# Substitutions in a minibinder for secondary thiamine-phosphate synthase enzyme

The target is a secondary thiamine-phosphate synthase enzyme, or possibly one domain of it. The binder is a 65-residue miniprotein with two helices.

Target sequence: MLKEGKTKVYTEYLTFNTKNRRELVRITERVQEAVRKSGIQEGLCLVSAMHLTASVFIQDDEEGLHQDIWDWLEKLAPFRSDYRHHLTGEDNGDAHLKNLLTHLQVVLPVTEGRLDLGPWQEIFYAEYDGQRPKRVVIKILGI

Starting design: NLYERQVEQQLEARKAELRFLKRKRDAAQAGGETEAAAVLAQAVRNTDTSIRELQHFLDHFDFNS

Modelled complex:
């Protein structure tokens, strides 16, 4: 189905200051609300972390799977004191690697004014170095 | 190694994402939609950086230790 019109761009920011250093925060409803407010009916929705120590990804909202994700991330990018990155005075080398493993952004379809998600798909903000303010940008473009 | 294969699959998915985003950026630019093109260009940059860094991780991580 062909839809035509001048492309609009809508921008919204979400702010996070998580209680824990590591956290998965489901943000599907907040992104869906941004899509609704945009008035955009057909297009793309970019959701991007604005820090190299947090990620945005799509996954199932199932508690056991979330624990499996943390175990997997810790296996590949363990919290430890001796990363070379720490020579800069930082202590978050694991968070940078966890970001790298899970990507900082997703691009999602907008169809008929809504996020066009498949079954069980939820949007997560994954915090790897929290307890301080961080932002996610939502950019929606389309007609 | 299963972990290595999983990371390689992530890398390939990001390369596919990069190709898609570049096509959309180029189309927006050709159509004179400069703001949309700028948004897509940022996504291209983010994805390209992510690919380079993930490739570096694959090259240096010891999956067998």
């Amino acid at each position: 189905m062909l839809k035509e019109g001048k492309t609009k761009v809508y921008t919204e920011y979400l702010t996070f200051n998580t209680k824990n250093r590591r956290e998965l925060v489901r943000i599907t409803e907040r992104v869906q609300e941004a899509v609704r407010k945009s008035g955009i009916q057909e297009g793309l929705c970019l959701v991007s972390a604005m820090h190299l120590t947090a990620s945005v990804f799509i996954q199932d909202d199932e508690e056991g799977l979330h624990q499996d994700i943390w175990d997997w991330l810790e296996k590949l990018a363990p919290f430890r004191s001796d990363y070379r990155h720490h020579l800069t005075g930082e202590d978050n080398g694991d968070a940078h690697l966890k970001n790298l493993l899970t990507h900082l952004q997703v691009v999602l379809p907008v169809t008929e004014g809504r996020l066009d998600l498949g079954p069980w798909q939820e949007i997560f903000y994954a915090e790897y170095d929290g307890q301080r303010p961080k932002r996610v940008v939502i950019k929606i473009l389309g007609i | 190694n299963l972990y290595e294969r999983q990371v390689e699959q992530q890398l390939e998915a990001r390369k596919a994402e990069l190709r898609f985003l570049k096509r959309k950026r180029d189309a927006a630019q050709a159509g004179g939609e400069t703001e949309a093109a700028a948004v897509l260009a940022q996504a291209v940059r983010n994805t390209d950086t992510s690919i380079r860094e993930l490739q570096h991780f694959l090259d240096h991580f010891d999956f067998n230790s």

The target's site has a helical side, with Trp72, Lys75, Leu76, Leu100 and Leu101, and a strand side, with Val9, Leu44, Leu46, Gln105, Val107, Lys139 and Leu141. Its loops contribute Thr7, His103 and Leu104.

All structures and outcomes here are computed predictions, unverified by measurement. Each mutant is made from the best design so far and compared with it, and its substitutions are carried forward only if it comes out ahead.

## p.Glu17Gln, p.Glu35Gly and p.Ala43Met

What happens when the binder loses two acids and a small helical residue grows?

Result: Computed binding goes down. Binder Glu17 originally hydrogen-bonds to target His103 and Gln105, while binder Glu35 rests on target Val9 and binder Ala43 on target Leu46. The mutant cannot be placed reliably, so its contacts are unknown. Glycine may loosen the second helix, or methionine may crowd the strands.

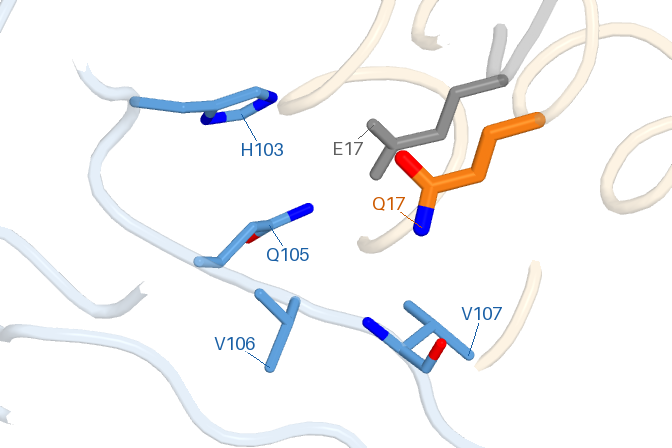
Binder p.Glu17Gln beside target His103, Gln105 and Val107, with the old side chain gray, the new one orange and target residues blue. Dashes in these pictures mark polar contacts in a single prediction; the text goes by what most predictions agree on, which may be fewer bonds.

## p.Tyr3Thr and p.Phe61His

How does the binder fare with a smaller or more polar side chain near each end?

Result: This mutant is a far better predicted binder and becomes the best design so far. Binder Tyr3 covers target Trp72, Lys75 and Leu76, but Thr3 reaches only Leu76. Binder His61 sits against target Leu76 as Phe61 does, and binder Lys24 newly meets target Leu44. These contacts do not readily explain so large a gain, and neither substitution can be credited alone.

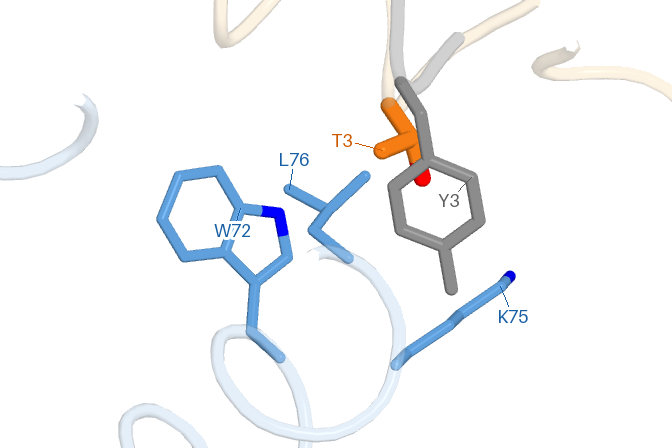
Binder p.Tyr3Thr beside target Trp72, Lys75 and Leu76.

## p.Thr3Tyr, p.Arg14Tyr and p.Lys24Gln

What if the first helix takes two tyrosines and gives up two positive charges?

Result: The combination is expected to enhance affinity greatly. It becomes the best design so far, with His61 retained.

Binder Tyr3 regains target Trp72 and Lys75. Like the arginine before it, binder Tyr14 lies against target His103 and hydrogen-bonds to the backbone of Leu100 and Leu101, but it also bonds to the backbone of Thr102 and His103. Its rigid ring may hold the hydroxyl well for this turn out of the target helix. Binder Gln24 keeps the contact with target Leu44.

Elsewhere, binder Val7 meets target Leu76, binder Gln10 bonds to the backbone of target Leu101, and binder Thr47 meets target His103. Binder Glu33 loses its hydrogen bond to target Thr7, and binder Phe57 leaves target Leu100. The gain belongs to the substitutions as a group.

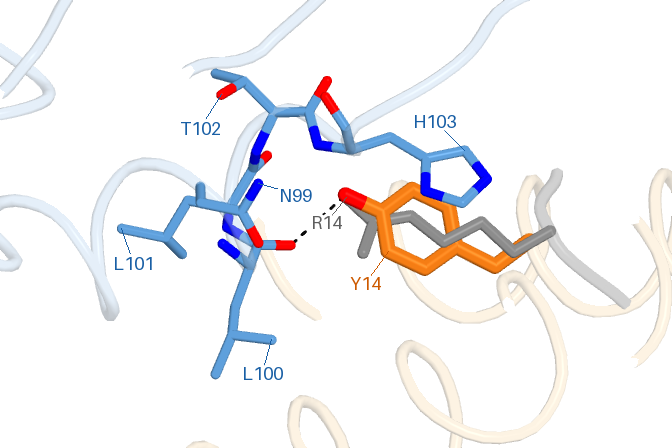
Binder p.Arg14Tyr beside target Asn99 to His103.

## p.Tyr14Arg, p.Glu17Asn and p.Phe63Leu

What follows when arginine returns alongside a shorter polar residue and a leucine in the tail?

Result: The mutant scores far below the best design so far, and its position on the target is uncertain. Arg14 is compatible with earlier designs, so it may not be the whole cause. Binder Asn17 may fall short of target His103 and Gln105, and the ring of binder Phe63 is no longer there to cover target Leu76.

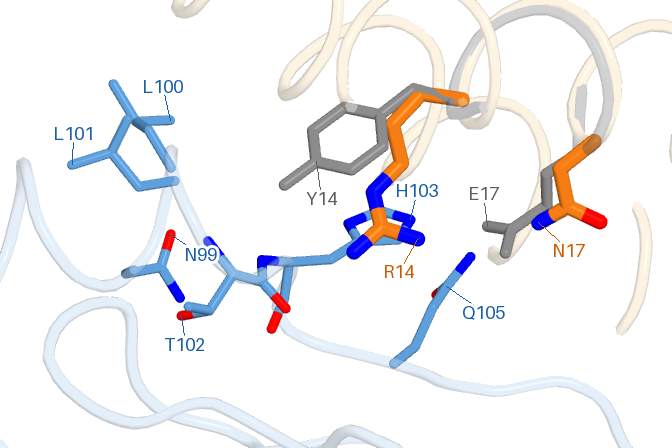
Binder p.Tyr14Arg and p.Glu17Asn, overlaid on the earlier design's pose, near target Leu100, Leu101, His103 and Gln105.

## p.Gln10Glu, p.Leu21Phe and p.Ser65Met

How do an acid and a ring in the first helix combine with a longer final residue?

Result: Computed binding drops sharply, and no dependable complex emerges. Binder Gln10 bonds to the backbone of target Leu101, and charged glutamate cannot donate a hydrogen bond as an amide can. Phenylalanine may also fit poorly where binder Leu21 meets target Val107. Binder Ser65 only grazes target Lys75 beforehand.

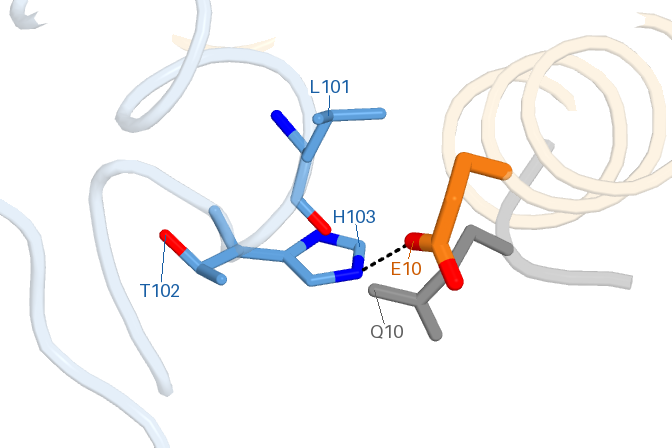
Binder p.Gln10Glu beside target Leu101, Thr102 and His103.

## p.Gln10Leu, p.Glu35Leu and p.Ala43Val

What does a more hydrophobic surface do across both helices?

Result: It is predicted to be very damaging, leaving the binding arrangement unresolved. Leucine cannot make the side-chain hydrogen bond of binder Gln10, though it might suit target Val9 in place of binder Glu35. Binder Ala43 lies close enough for its backbone to bond to target Gln105, so branched valine may lack room.

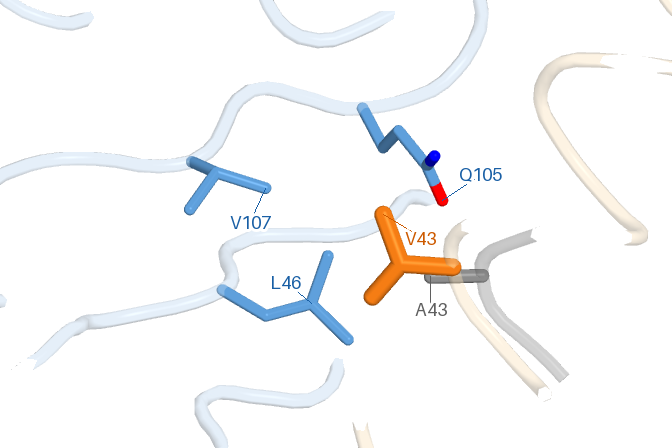
Binder p.Ala43Val beside target Leu46, Gln105 and Val107.

## p.Glu33Phe and p.Phe57Tyr

What comes of a ring in the connecting loop and an extra hydroxyl on the second helix?

Result: The pair is expected to reduce affinity greatly, and the model finds no convincing placement. Beforehand, binder Glu33 touches target Thr7 and binder Phe57 touches target Leu101. The new hydroxyl may lack a partner among the target's leucines, while the loop phenylalanine may be left exposed to water.

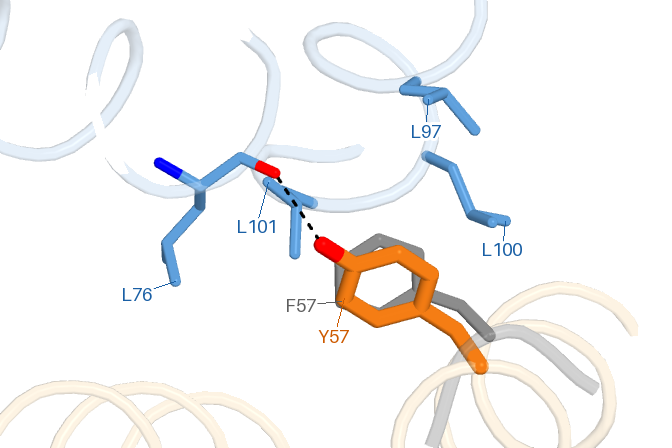
Binder p.Phe57Tyr beside target Leu76, Leu97, Leu100 and Leu101.

## p.Leu21Phe, p.Glu33Met and p.Ala43Phe

What happens when each helix gains a phenylalanine and the loop a methionine?

Result: This is a much poorer predicted binder, with no trustworthy pose. Binder Leu21 and Ala43 meet target Val107 and Leu46 respectively, on neighboring parts of the strand surface. Rings at both positions could push the helices away, although the loop change near target Thr7 may contribute.

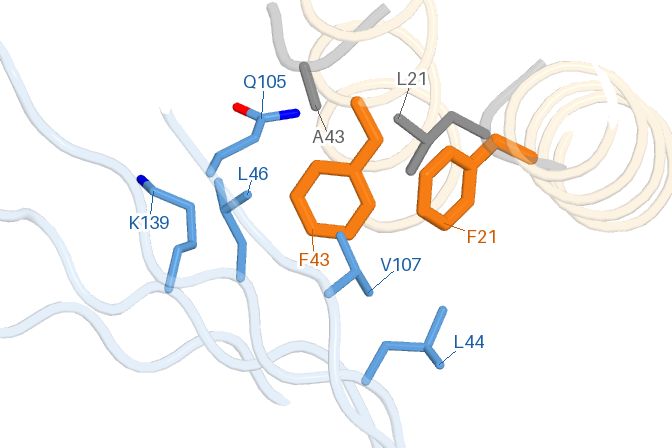
Binder p.Ala43Phe and p.Leu21Phe near target Leu44, Leu46, Gln105 and Val107.

## p.Leu40Asn, p.Leu54Met and p.Ser65Asn

What is the effect of exchanging two leucines in the second helix, along with the terminal serine?

Result: Computed binding falls steeply, and the mutant's contacts cannot be read. Binder Leu40 and Leu54 pair with target Leu141 and Leu101 respectively. Polar asparagine is a poor match for a leucine surface, which makes it a likelier cause than the conservative methionine or the peripheral terminal change.

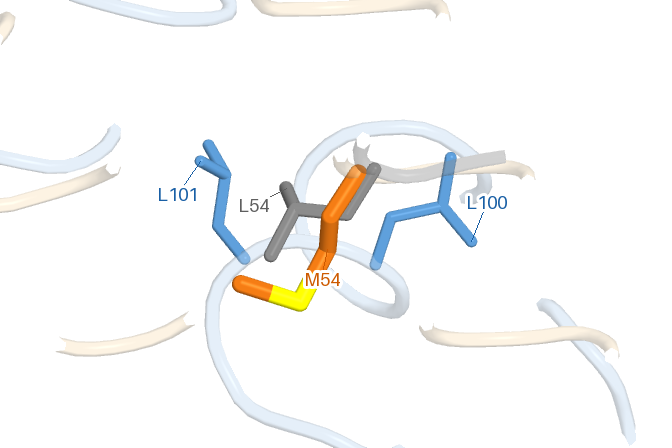
Binder p.Leu54Met, overlaid on the earlier design's pose, beside target Leu100 and Leu101.

## p.Glu33Met and p.Glu35Ala

How does the binder respond when two acids around the start of its second helix turn nonpolar?

Result: It scores well below the best design so far and cannot be positioned with confidence. The glutamates rest against target Thr7 and Val9. Alanine may not reach Val9, and the lost charges may matter, but these modest contacts do not explain the size of the drop.

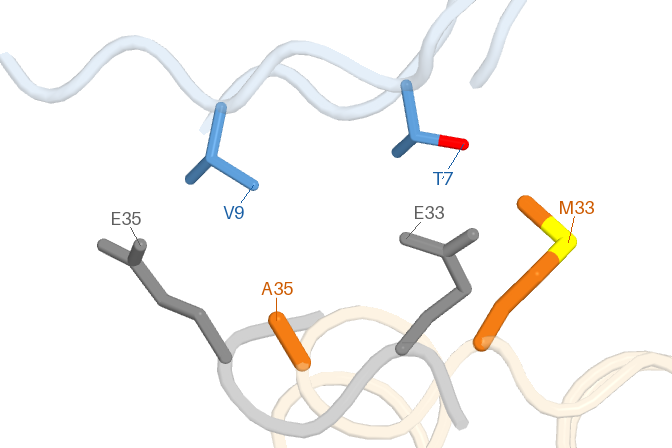
Binder p.Glu33Met and p.Glu35Ala beside target Thr7 and Val9.

## p.Tyr14Lys and p.Gln24Glu

What do a new positive and a new negative charge bring to the first helix?

Result: They are predicted to be strongly damaging, and the complex is left undefined. Flexible lysine may not reproduce the way binder Tyr14 lies on target His103 and bonds to the nearby backbone. Replacing binder Gln24 with glutamate could put an acid against hydrophobic target Leu44.

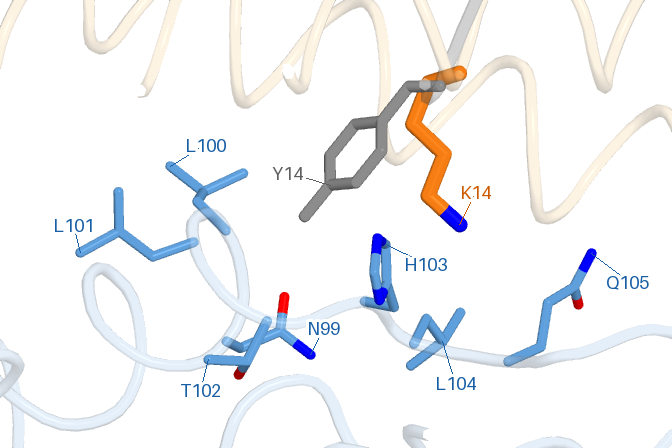
Binder p.Tyr14Lys beside target Asn99 to Gln105.

## p.Glu33Trp, p.Glu35Asp and p.Glu53Asp

What if the loop takes a tryptophan while two acids shorten but keep their charge?

Result: A large reduction in affinity is expected, with no reliable structure to inspect. Binder Glu35 and Glu53 lean on target Val9 and Leu100 respectively, probably through carbon stems that aspartate shortens. Tryptophan is also a bulky replacement beside target Thr7.

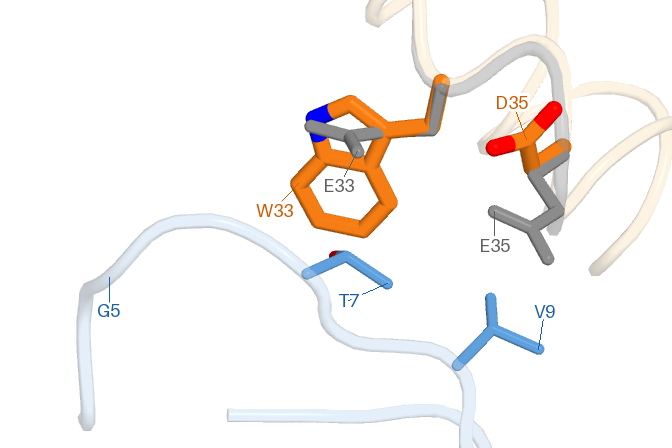
Binder p.Glu33Trp and p.Glu35Asp, overlaid on the earlier design's pose, near target Gly5, Thr7 and Val9.

## p.Tyr14Leu, p.Gln24Val and p.Asp26Ala

How does the first helix fare with three aliphatic replacements?

Result: The mutant is a far poorer predicted binder. Binder Leu14 still touches target His103, but the tyrosine's hydrogen bonds to the target backbone are gone. Binder Val24 only brushes target Leu44, and position 26 has no lasting contact before or after. Binder Val7 leaves target Leu76 and Leu101, and binder Gln10 loses its backbone bond. This suggests that nonpolar contact alone is insufficient at position 14, though the shorter Val24 may share responsibility.

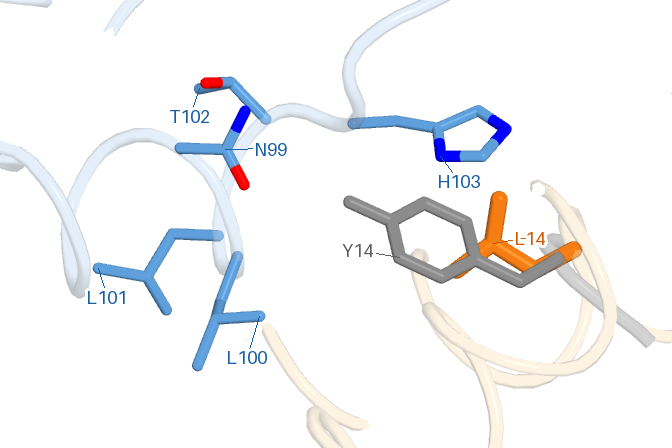
Binder p.Tyr14Leu beside target Asn99 to His103.

## p.Tyr3Leu, p.Phe20Met and p.Leu21Tyr

What happens when the first helix gives up two rings and gains one elsewhere?

Result: Computed binding goes down a long way, and the placement becomes uncertain. Leucine may cover less of target Trp72, Lys75 and Leu76 than binder Tyr3, yet the smaller threonine appears in an earlier improved design. The trouble may therefore lie where binder Phe20 and Leu21 meet target Leu44 and Val107.

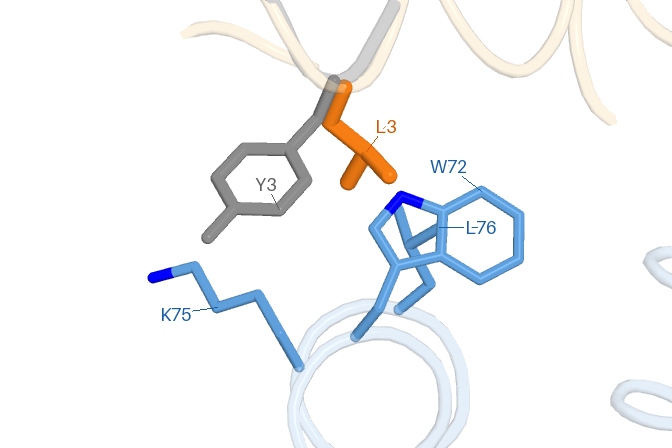
Binder p.Tyr3Leu, overlaid on the earlier design's pose, beside target Trp72, Lys75 and Leu76.

## p.Leu2Trp, p.Tyr3His and p.His56Asp

What do different rings at the N-terminus and an acid in the second helix do together?

Result: This mutant scores far below the best design so far. Binder Trp2 adds a contact with target Trp72, His3 keeps the tyrosine's partners, and position 56 stays clear of the target. However, binder Gln6 loses its hydrogen bond to target Trp72, and binder Val7 leaves target Leu76. The new rings may shift the helix, so an added contact need not be a net gain.

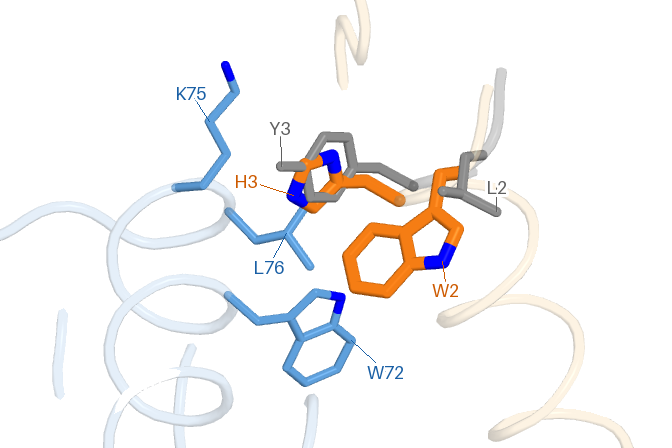
Binder p.Tyr3His and p.Leu2Trp beside target Trp72, Lys75 and Leu76.

## p.Val39Glu and p.Asn46Tyr

How are an acid and a tyrosine received along the second helix?

Result: They are expected to reduce affinity substantially, and no credible pose results. Binder Val39 lies against target Lys139 and Leu141, so glutamate might attract the lysine but would suit the leucine poorly. Binder Asn46 touches target Leu104 and hydrogen-bonds to Gln105, a short-range arrangement that tyrosine probably cannot copy.

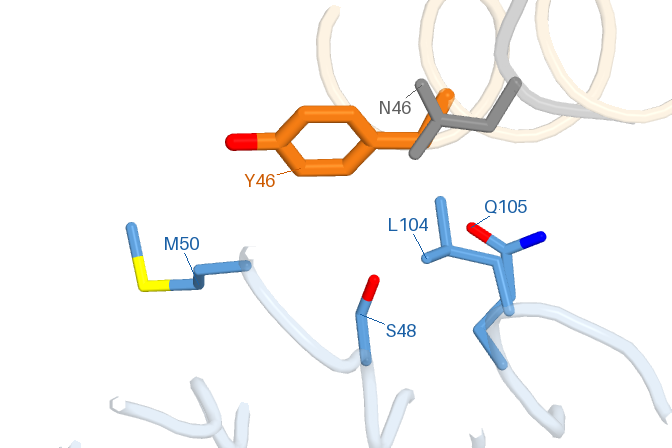
Binder p.Asn46Tyr near target Ser48, Met50, Leu104 and Gln105.

## p.Glu33Ser, p.Phe57Met and p.Ser65Gln

What follows from a smaller loop residue, a flexible chain replacing a ring, and a terminal amide?

Result: Predicted binding is much weaker, and the new contacts cannot be established. Serine may fall short of target Thr7, and methionine may cover target Leu101 less well than binder Phe57. Position 65 has little contact to lose near target Lys75.

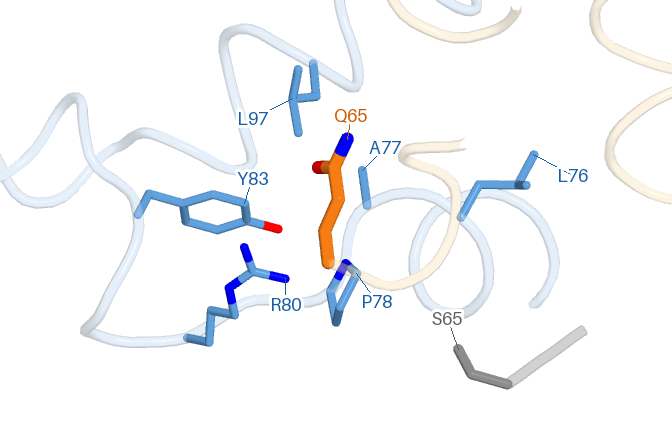
Binder p.Ser65Gln, overlaid on the earlier design's pose, near target Leu76, Pro78, Arg80 and Tyr83.

## p.Gln6Tyr and p.Ala43Gln

What if the first helix exchanges an amide for a ring while the second gains an amide?

Result: The change is predicted to be highly damaging, with the binder's position left in doubt. Binder Gln6 both rests on and hydrogen-bonds to target Trp72, and tyrosine may disturb that geometry. Glutamine in place of binder Ala43 would bring polar bulk against target Leu46.

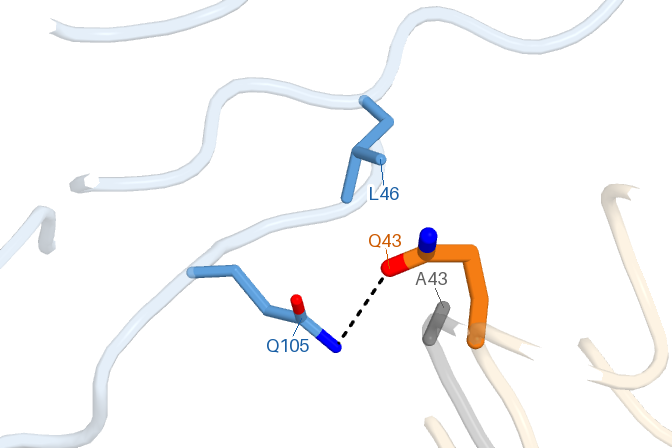
Binder p.Ala43Gln beside target Leu46 and Gln105.

## What this target wants from a binder

The best design overall comes from the third mutant. It differs from the start by p.Arg14Tyr, p.Lys24Gln and p.Phe61His, and is a far better predicted binder with a confidently modelled interface.

Final design: NLYERQVEQQLEAYKAELRFLKRQRDAAQAGGETEAAAVLAQAVRNTDTSIRELQHFLDHHDFNS

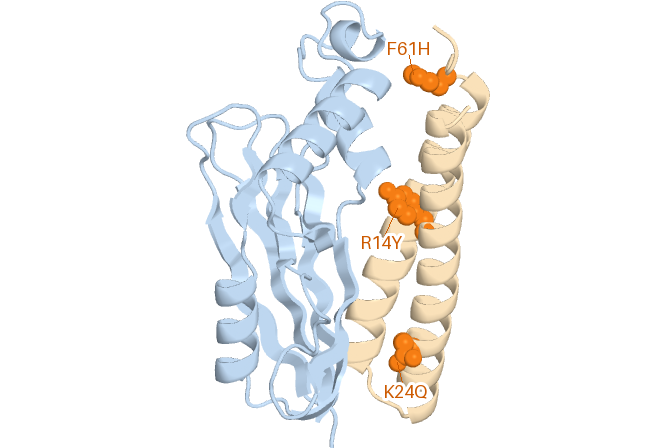
The whole final complex, with the target pale blue, the binder pale orange and side chains that differ from the start as orange spheres.

At the center, the predictions favor polar side chains of the appropriate reach. Binder Tyr14 and Gln10 bond to the target backbone within Leu100 to His103. Binder Glu17 bonds to target His103 and Gln105, and binder Asn46 and Thr47 also engage Gln105.

On the helical side, they favor binder Tyr3 and Gln6 at target Trp72, with binder Val7, Leu54, Phe57, His61 and Phe63 covering target Leu76 and Leu101. On the strands, they favor nonpolar binder Phe20, Leu21, Val39 and Leu40, a small Ala43 and a neutral Gln24. Binder Glu33, Glu35 and Glu53 supply long acidic side chains against target Thr7, Val9 and Leu100.

The predictions argue against enlarging binder positions 21 and 43, removing hydrogen-bonding groups at 10 and 14, placing polar residues at 39 and 40, or replacing those glutamates. Because every mutant combines substitutions, each of these preferences remains an inference.